Reading the interface between a nanobody and CopC

The target is the copper resistance protein CopC from Methylobacteriaceae, and the binder is a 118-residue nanobody. Every structure and binding outcome here comes from computation, and none from measurement.

Target sequence: MRFLLRPVALAAVLAFASPSLAAGPNGGQTTVADGHPIEFVATDTGVTFFVTGEDGKPAETAGLSAKAFVQAGGKTETLTLKPAAPNKLVADLKAPMPSGAKVVLSTKVHGHNIQARFEKQ

Starting design: QWQLVESGGGLVQAGGSLRLSCTASGFTFSDFTAGWYRQTAGNEREWVAFILRGGTTLYADSVKGRFTISRDNAKNTVYLQMNSLKPEDTAVYYCATFTPRPNGRKSWGQGTPVTVSS

A model of the two together, with the target as the first chain:
């Protein structure tokens, strides 16, 4: 009797479960994506991402195309983010985001895809 | 050309300390945001500490309170003081700098391996 012992599932879980996150100045979570500090803040009615440039200053978000992918309960929702001056990307929520949801901000900066990963507390 | 050289890695027991150094040549390090990343086998590099151009520091929660990033402008060097080391801190540590110019992220060093034994 040969049992298929696959450590791959455990290794994959560890890879997804360990984003580097820090408490942010606006009460959210901060990560660094391609040299950009990005903070994620969620309220019951909306989400905000604050974008900091590689020079340490707020990065203007006007003209950026951005989406947030939210995975919870085996489902993935896509939020289309709108710029809000000077350095924010925002979307409304129809319902509060569940704790434990995996969130990926995806945007293009100078033709390159930048992805920032967060976990909703 | 712009170069970054990491040093200070090694083997250390859990609970021990190491100080990593990253010395820049060819440019003034304090003009740019700098950070430390680490990479374990089979995974992508992840940031652990950043120091912004204005001196503001940022730490991943996994290292906050144990690691300290600092800059010595006279030596053109960025440090990572790592205290209370844990086996999960085992990785190759890379220094990086970032520019706003079209050539993007300037460079990585070759990395300095850190092994924390239990």
């Amino acid at each position: 009797m040969r049992f298929l012992l696959r450590p791959v599932a455990l290794a994959a879980v560890l890879a997804f479960a360990s984003p580097s996150l820090a408490a942010g100045p606006n009460g959210g979570q901060t990560t660094v994506a391609d040299g950009h500090p990005i903070e994620f803040v969620a309220t019951d009615t909306g989400v905000t991402f604050f974008v900091t440039g590689e020079d340490g200053k707020p990065a203007e978000t006007a003209g950026l195309s951005a989406k947030a992918f939210v995975q919870a309960g085996g489902k993935t929702e896509t939020l289309t983010l709108k710029p809000a001056a000077p350095n924010k990307l925002v979307a409304d929520l129809k319902a509060p985001m569940p704790s434990g949801a995996k969130v990926v901000l995806s945007t293009k900066v100078h033709g390159h895809n930048i992805q920032a990963r967060f976990e909703k507390q | 050309q712009w170069q970054l050289v990491e040093s200070g890695g090694g083997l250390v027991q859990a609970g021990g300390s190491l100080r990593l150094s990253c010395t820049a040549s060819g440019f003034t390090f304090s003009d740019f945001t700098a950070g430390w990343y680490r990479q374990t086998a089979g995974n992508e590099r992840e940031w652990v500490a950043f120091i912004l151009r204005g001196g503001t520091t940022l730490y991943a929660d996994s290292v906050k309170g144990r690691f300290t990033i600092s800059r010595d402008n006279a030596k053109n060097t960025v440090y990572l003081q790592m205290n209370s080391l844990k086996p999960e801190d085992t990785a190759v540590y890379y220094c990086a700098t970032f520019t706003p110019r079209p050539n993007g992220r300037k460079s990585w060093g070759q990395g300095t391996p850190v092994t924390v034994s239990s």

Residues are numbered sequentially along each chain, not by an antibody scheme. The starting design meets CopC with both its framework and its CDR loops. Framework W47 lies against target S20, T31 and V32, hydrogen-bonding to the first two, while framework D61 pairs backbones with target L21. In CDR2, F50 rests on target V32, L58 touches target A22 and T30, and R53 sits near the like charge of target K57. T33 in CDR1 hydrogen-bonds to the backbone of target E54. In CDR3, F98 covers target D34, G35 and E54, and R105 forms a salt bridge with target D34.

Each mutant is built on the best design so far, called the reference, and compared with it.

Mutant 1. Computationally, the binder carrying T33L and R53G binds less well than the reference. Leucine lacks the hydroxyl that threonine can offer the backbone of target E54, while glycine removes a positive charge near target K57. Any relief from repulsion seems not to be enough, but the mutant has no reliable pose from which to judge either change. The starting design stays.

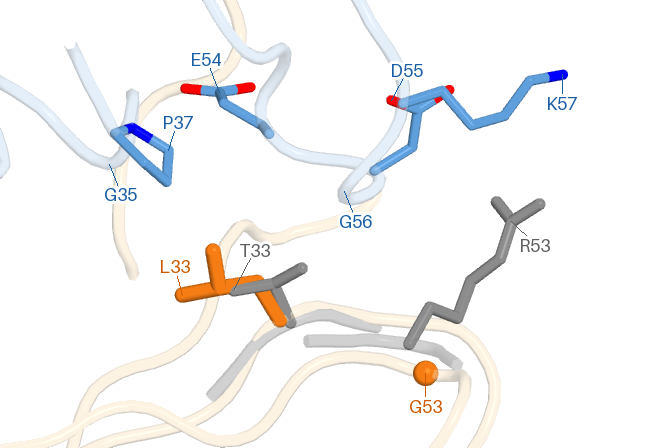
T33L and R53G laid onto the earlier pose near target E54, D55 and K57, with old side chains gray, new ones orange and target residues blue. In every panel, a dashed line is a polar contact in that particular model; the text goes by what most predictions agree on, which may be fewer bonds.

Mutant 2. By the model's reckoning, the T99R and G104Y variant is a far stronger binder than the reference. Where glycine made no lasting contact, Y104 lies against target D34 and H112. R99 finds no steady partner, though binder P100 now touches target E54 and binder L58 leaves target T30. The added aromatic surface is a tempting explanation, but the arginine could also influence the loop's shape. Both mutations are carried forward.

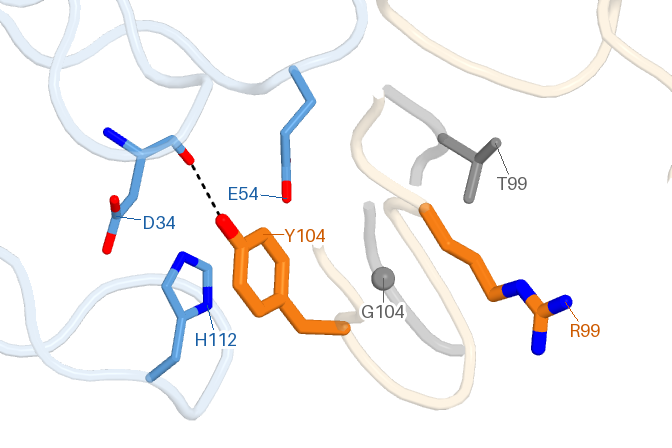
G104Y and T99R with target D34, E54 and H112.

Mutant 3. R53N with F98K in the binder is predicted to weaken binding greatly. N53 trades contact with target D55 for a backbone hydrogen bond to target E54. K98 forms salt bridges with target D34 and E54, but the ring's contact with target G35 goes, as does the bridge from binder K106 to target D34. New charge pairs may not repay the cost of stripping water from them. Neither mutation is kept.

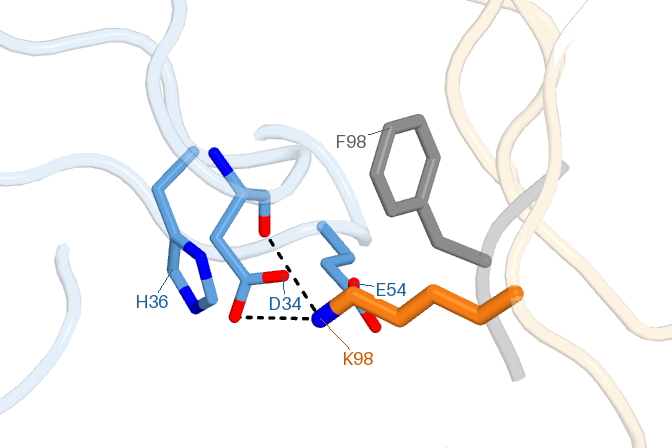
F98K near target D34, H36 and E54, with the old binder laid onto the new pose.

Mutant 4. Let's talk about L52T with Y104N. The pair badly hurts predicted binding. In the reference, L52 rests on target P37 and D55, and Y104 on target D34 and H112. Smaller polar residues plausibly cover less of both patches, though the mutant cannot be placed with enough certainty to check. The reference stands.

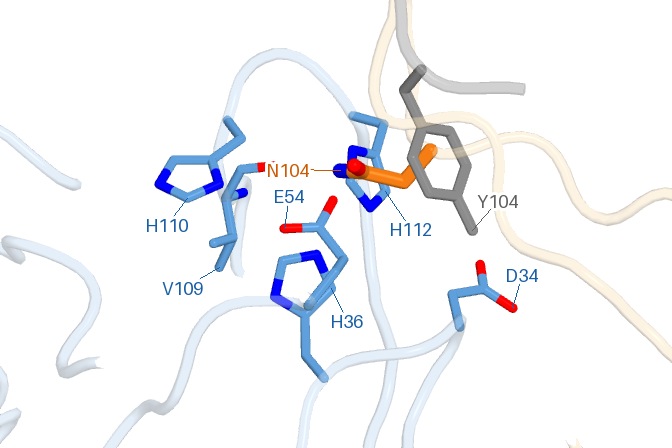
Y104N laid onto the earlier pose near target D34, H110 and H112.

Mutant 5. Computationally, the binder carrying G54N compares favorably with the reference. Glycine only grazes target D55, whereas asparagine settles against it and hydrogen-bonds to its backbone. Binder T33 also gains contact with target E54. This single mutation earns the credit, probably because a small amide suits the exposed backbone of the target loop. N54 is carried forward.

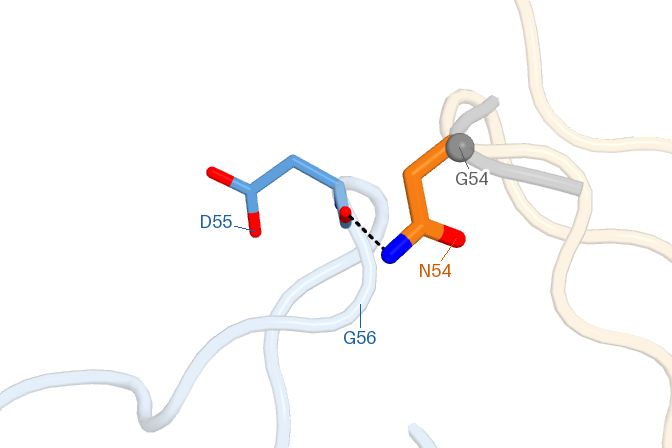
G54N beside target D55 and G56.

Mutant 6. By the model's reckoning, the L52W variant is a much weaker binder than the reference. Tryptophan keeps leucine's contacts with target P37 and G56 and adds target D55, but the binder shifts. Binder T33 and R53 lose their packing against target E54, and R53 loses its backbone hydrogen bond there. The large ring seems to fit only by displacing its neighbors, and leucine stays.

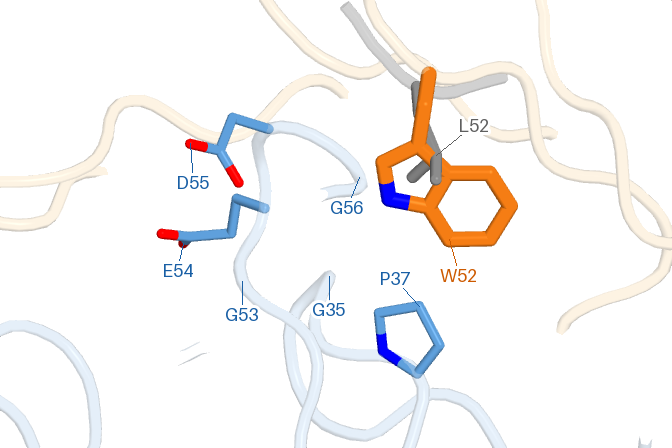
L52W among target P37, E54, D55 and G56.

Mutant 7. F50H in the binder sharply weakens modelled binding. Phenylalanine lies on target V32 and G35, a patch with no polar side chain to satisfy. Histidine is smaller and more polar, so it is probably a poor match, although no dependable pose emerges to show this. F50 is retained.

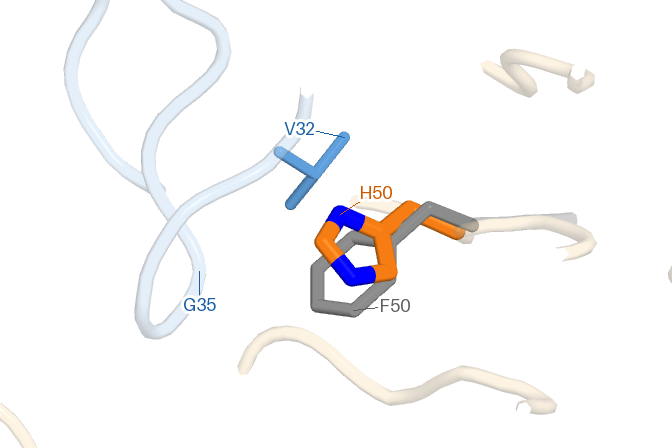
F50H laid onto the earlier pose beside target V32 and G35.

Mutant 8. Consider T33I, which hurts predicted binding. Isoleucine touches target E54, as threonine does, and also reaches target G35, so the contacts alone do not explain the decline. One possibility is that a small hydroxyl-bearing side chain suits this acidic neighborhood better than a hydrocarbon does. The reference is unchanged.

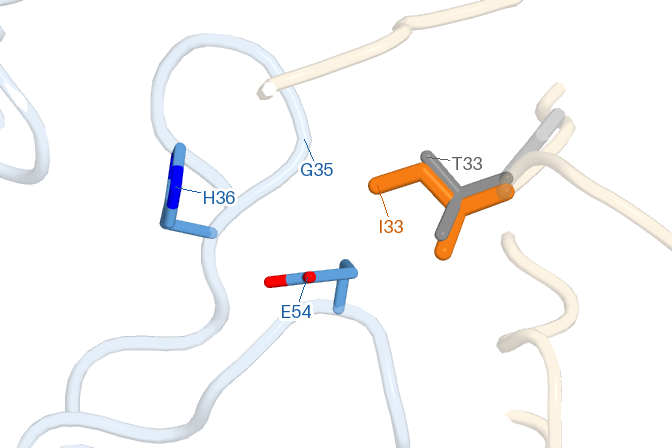
T33I with target G35, H36 and E54.

Mutant 9. Computationally, the binder carrying L58I binds comparably to the reference. Isoleucine preserves the contact with target P37 and adds one with target V32. This nonpolar patch appears to accept either branching pattern, and with no clear gain, leucine stays.

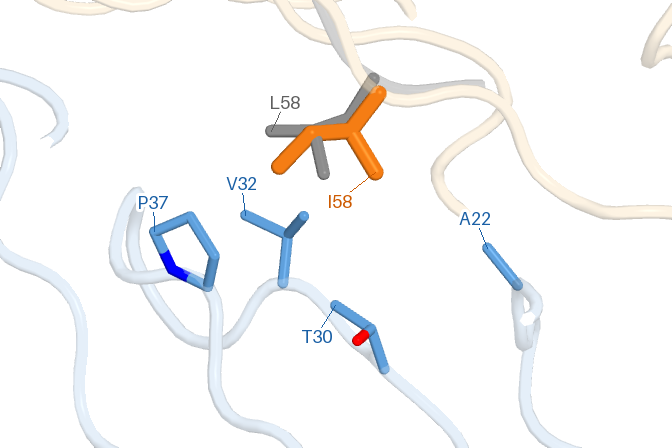
L58I near target A22, T30, V32 and P37.

Mutant 10. By the model's reckoning, the L52F and R101Q variant is a weaker binder than the reference. F52 adds target E54 and D55 to leucine's contacts, and Q101 stays on target H110 while hydrogen-bonding to target H112. The framework gains some contacts too, but binder W47 loses hydrogen bonds to target S20 and T31. Disturbing W47 may outweigh the gains, and neither mutation is kept.

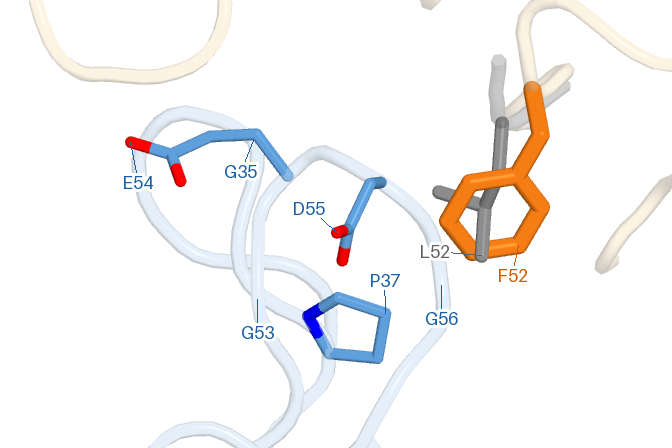
L52F among target P37, E54, D55 and G56.

Mutant 11. R101T with Y104W in the binder leaves predicted binding about as it is. T101 replaces arginine's packing against target H110 with a hydrogen bond to that residue's backbone. W104 remains on target H112, hydrogen-bonds to it and reaches target D34, while binder P100 leaves target E54. These exchanges seem to balance, and the reference stands.

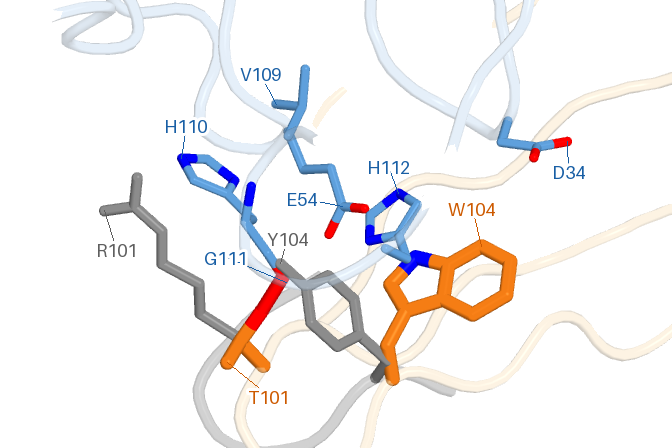
Y104W and R101T with target D34, H110 and H112.

Mutant 12. Let's turn to N54R with Y104L. The pair is expected to hurt binding severely. It removes both the amide that sits against target D55 and the aromatic ring on target H112. Arginine might look attractive beside an aspartate, but opposite charges also need suitable geometry. Without a trustworthy pose the cause stays open, and both mutations are dropped.

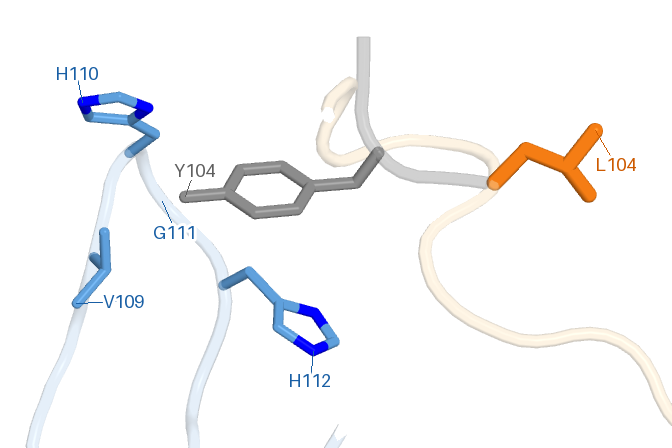
Y104L laid onto the earlier pose near target V109, H110, G111 and H112.

Mutant 13. Computationally, the binder carrying F98Y and Y104P binds far less well than the reference. Y98 still covers target D34 and G35, and P104 still touches target H112. Binder F50 slips off target G35, and binder T33 trades packing for a hydrogen bond at target E54. Such modest changes hardly explain so large a drop, though proline may restrict the CDR3 backbone. Neither mutation is kept.

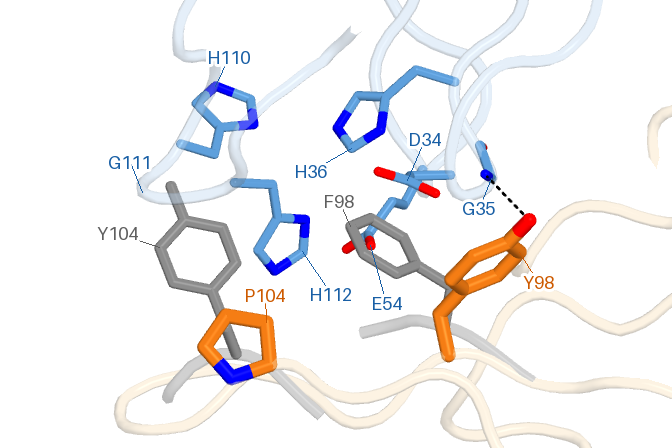
F98Y and Y104P with target D34, G35 and H112.

Mutant 14. By the model's reckoning, the Y59V and Y104Q variant is a stronger binder than the reference. Position 59 only brushes target A22 before and after, and Q104 gives up target H112 without finding a steady partner. Elsewhere, binder T33 hydrogen-bonds to the backbone of target E54 and binder D61 settles against target L21, while some packing on target E54 and the bridge from binder K106 to target D34 disappear. The benefit is presumably indirect, and both mutations are carried forward.

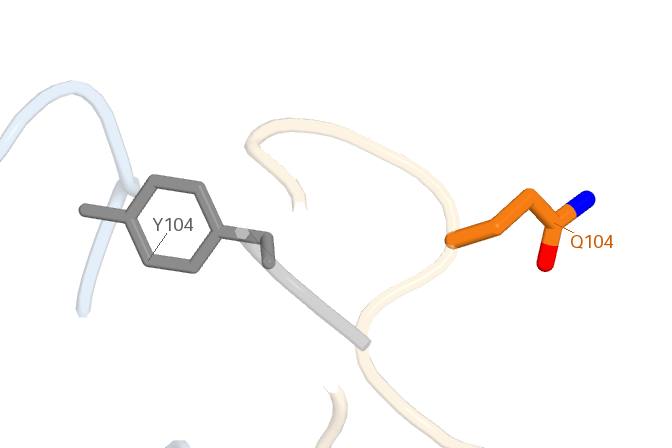
Y104Q with the old binder laid onto the new pose and no target residue close enough to draw.

Mutant 15. T33L with R105H in the binder greatly weakens computed binding. In the reference, R105 forms salt bridges with target D34 and E54, hydrogen-bonds to the backbone of that aspartate and leans on target H112. Histidine, shorter and mostly neutral, holds none of these. L33 touches target G35 and E54 but loses threonine's hydrogen bond. Both changes remove polar links to the acidic patch, and neither is kept.

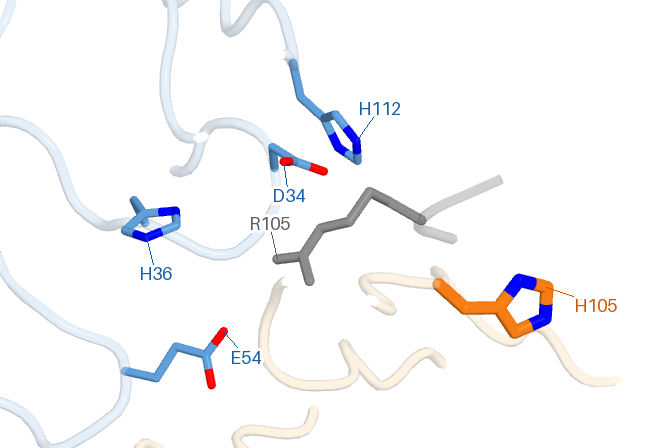
R105H near target D34, H36, E54 and H112.

Mutant 16. Now take T33K with R105H, which hurts predicted binding. H105 again has no lasting contact. K33 exchanges threonine's hydrogen bond for one to the backbone of target G35 and forms a salt bridge with target E54, though binder R53 loses its hold on that glutamate. The drop is smaller than with leucine in mutant 15, suggesting that lysine partly replaces the missing positive charge. The reference stays.

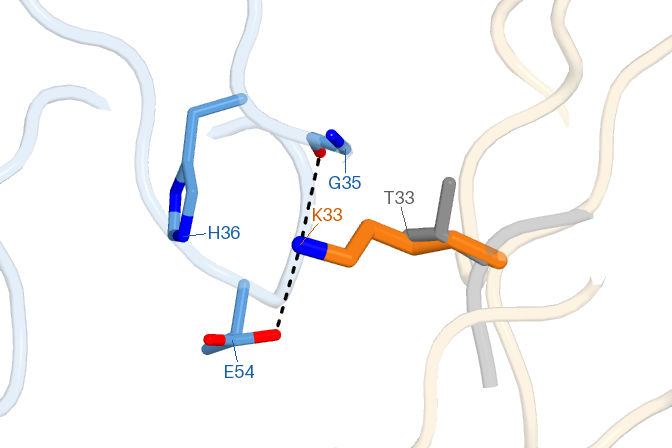
T33K with target G35, H36 and E54.

Mutant 17. Computationally, the binder carrying V59Y and F98Y binds about as well as the reference. The restored Y59 skims target A22 as valine does. Y98 keeps the ring's contacts and adds a hydrogen bond to the backbone of target G35, while binder D61 loses its packing against target L21. This result hints that position 104 drives the outcomes of mutants 13 and 14, although the two mutations here could offset each other. Neither is adopted.

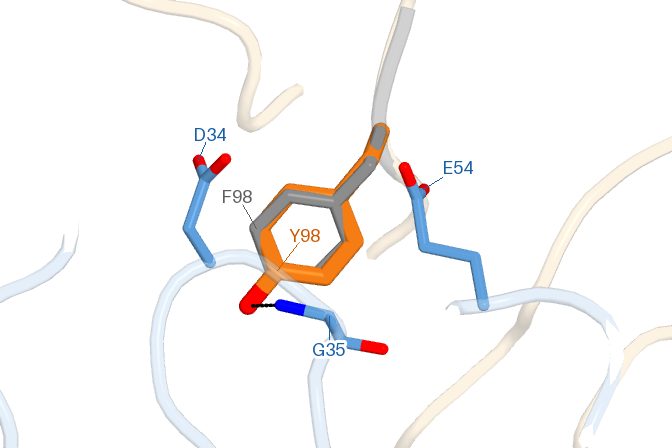
F98Y beside target D34, G35 and E54.

Mutant 18. By the model's reckoning, the T33Y variant is a far weaker binder than the reference. Tyrosine lies against target G35 and E54 and hydrogen-bonds to the glutamate, but threonine's bond to its backbone is gone, and binder N54 comes off target G56. A hydroxyl on a long, bulky ring seems unable to stand in for one on a short side chain. T33 stays.

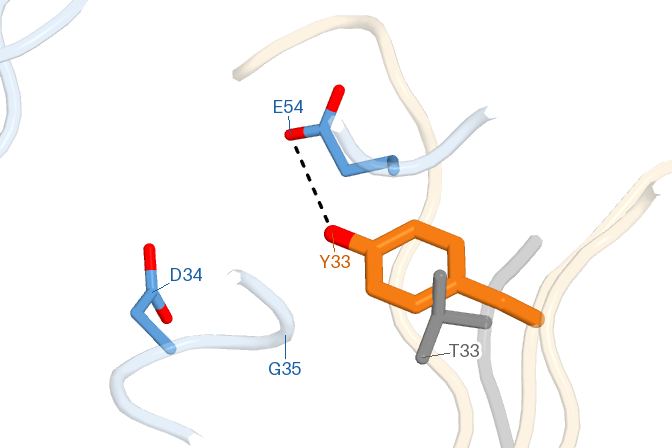
T33Y with target D34, G35 and E54.

The best design overall is mutant 14, which differs from the start by G54N, Y59V, T99R and G104Q. Its interface is modelled with confidence, and it is predicted to bind far better than the starting design.

Final design: QWQLVESGGGLVQAGGSLRLSCTASGFTFSDFTAGWYRQTAGNEREWVAFILRNGTTLVADSVKGRFTISRDNAKNTVYLQMNSLKPEDTAVYYCATFRPRPNQRKSWGQGTPVTVSS

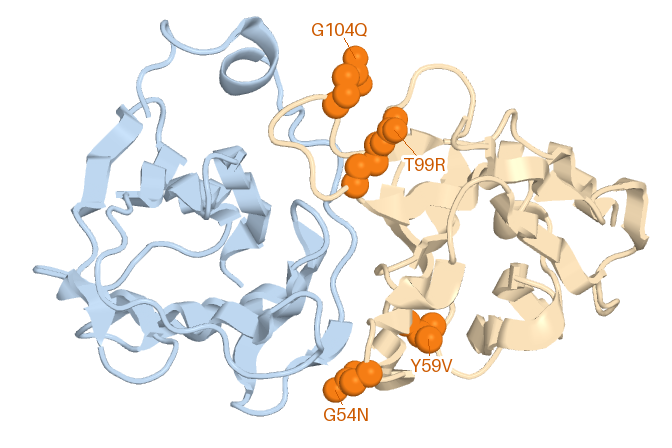
The whole final complex, with the target pale blue, the binder pale orange and side chains that differ from the start as orange spheres.

The predictions favor a binder that meets the acidic loops of CopC with well-placed polar groups. That means a long, positive arginine at binder position 105 to bridge target D34 and E54, a small threonine at 33 for the backbone of target E54, and an asparagine at 54 for the backbone of target D55. Beside these, they favor nonpolar side chains of fitting size: phenylalanine at 50 over target V32 and G35, leucine at 52 and either leucine or isoleucine at 58 against target P37, and an aromatic ring at 98 over target D34 and G35. Framework W47 and D61 hold the stretch from target S20 to A23, and binder E44 pairs with target R117, though no mutant tests these positions directly.

Binder position 104 is less clear-cut, since tyrosine, tryptophan and glutamine all appear in well-ranked designs, while asparagine, leucine and proline appear only in double mutants that fare badly. The predictions argue against larger side chains at 33, bulky rings at 52, histidine at 50 and, less directly, lysine at 98 or histidine at 105. On this target, they tend to favor preserving the existing backbone hydrogen bonds over adding contacts at their expense.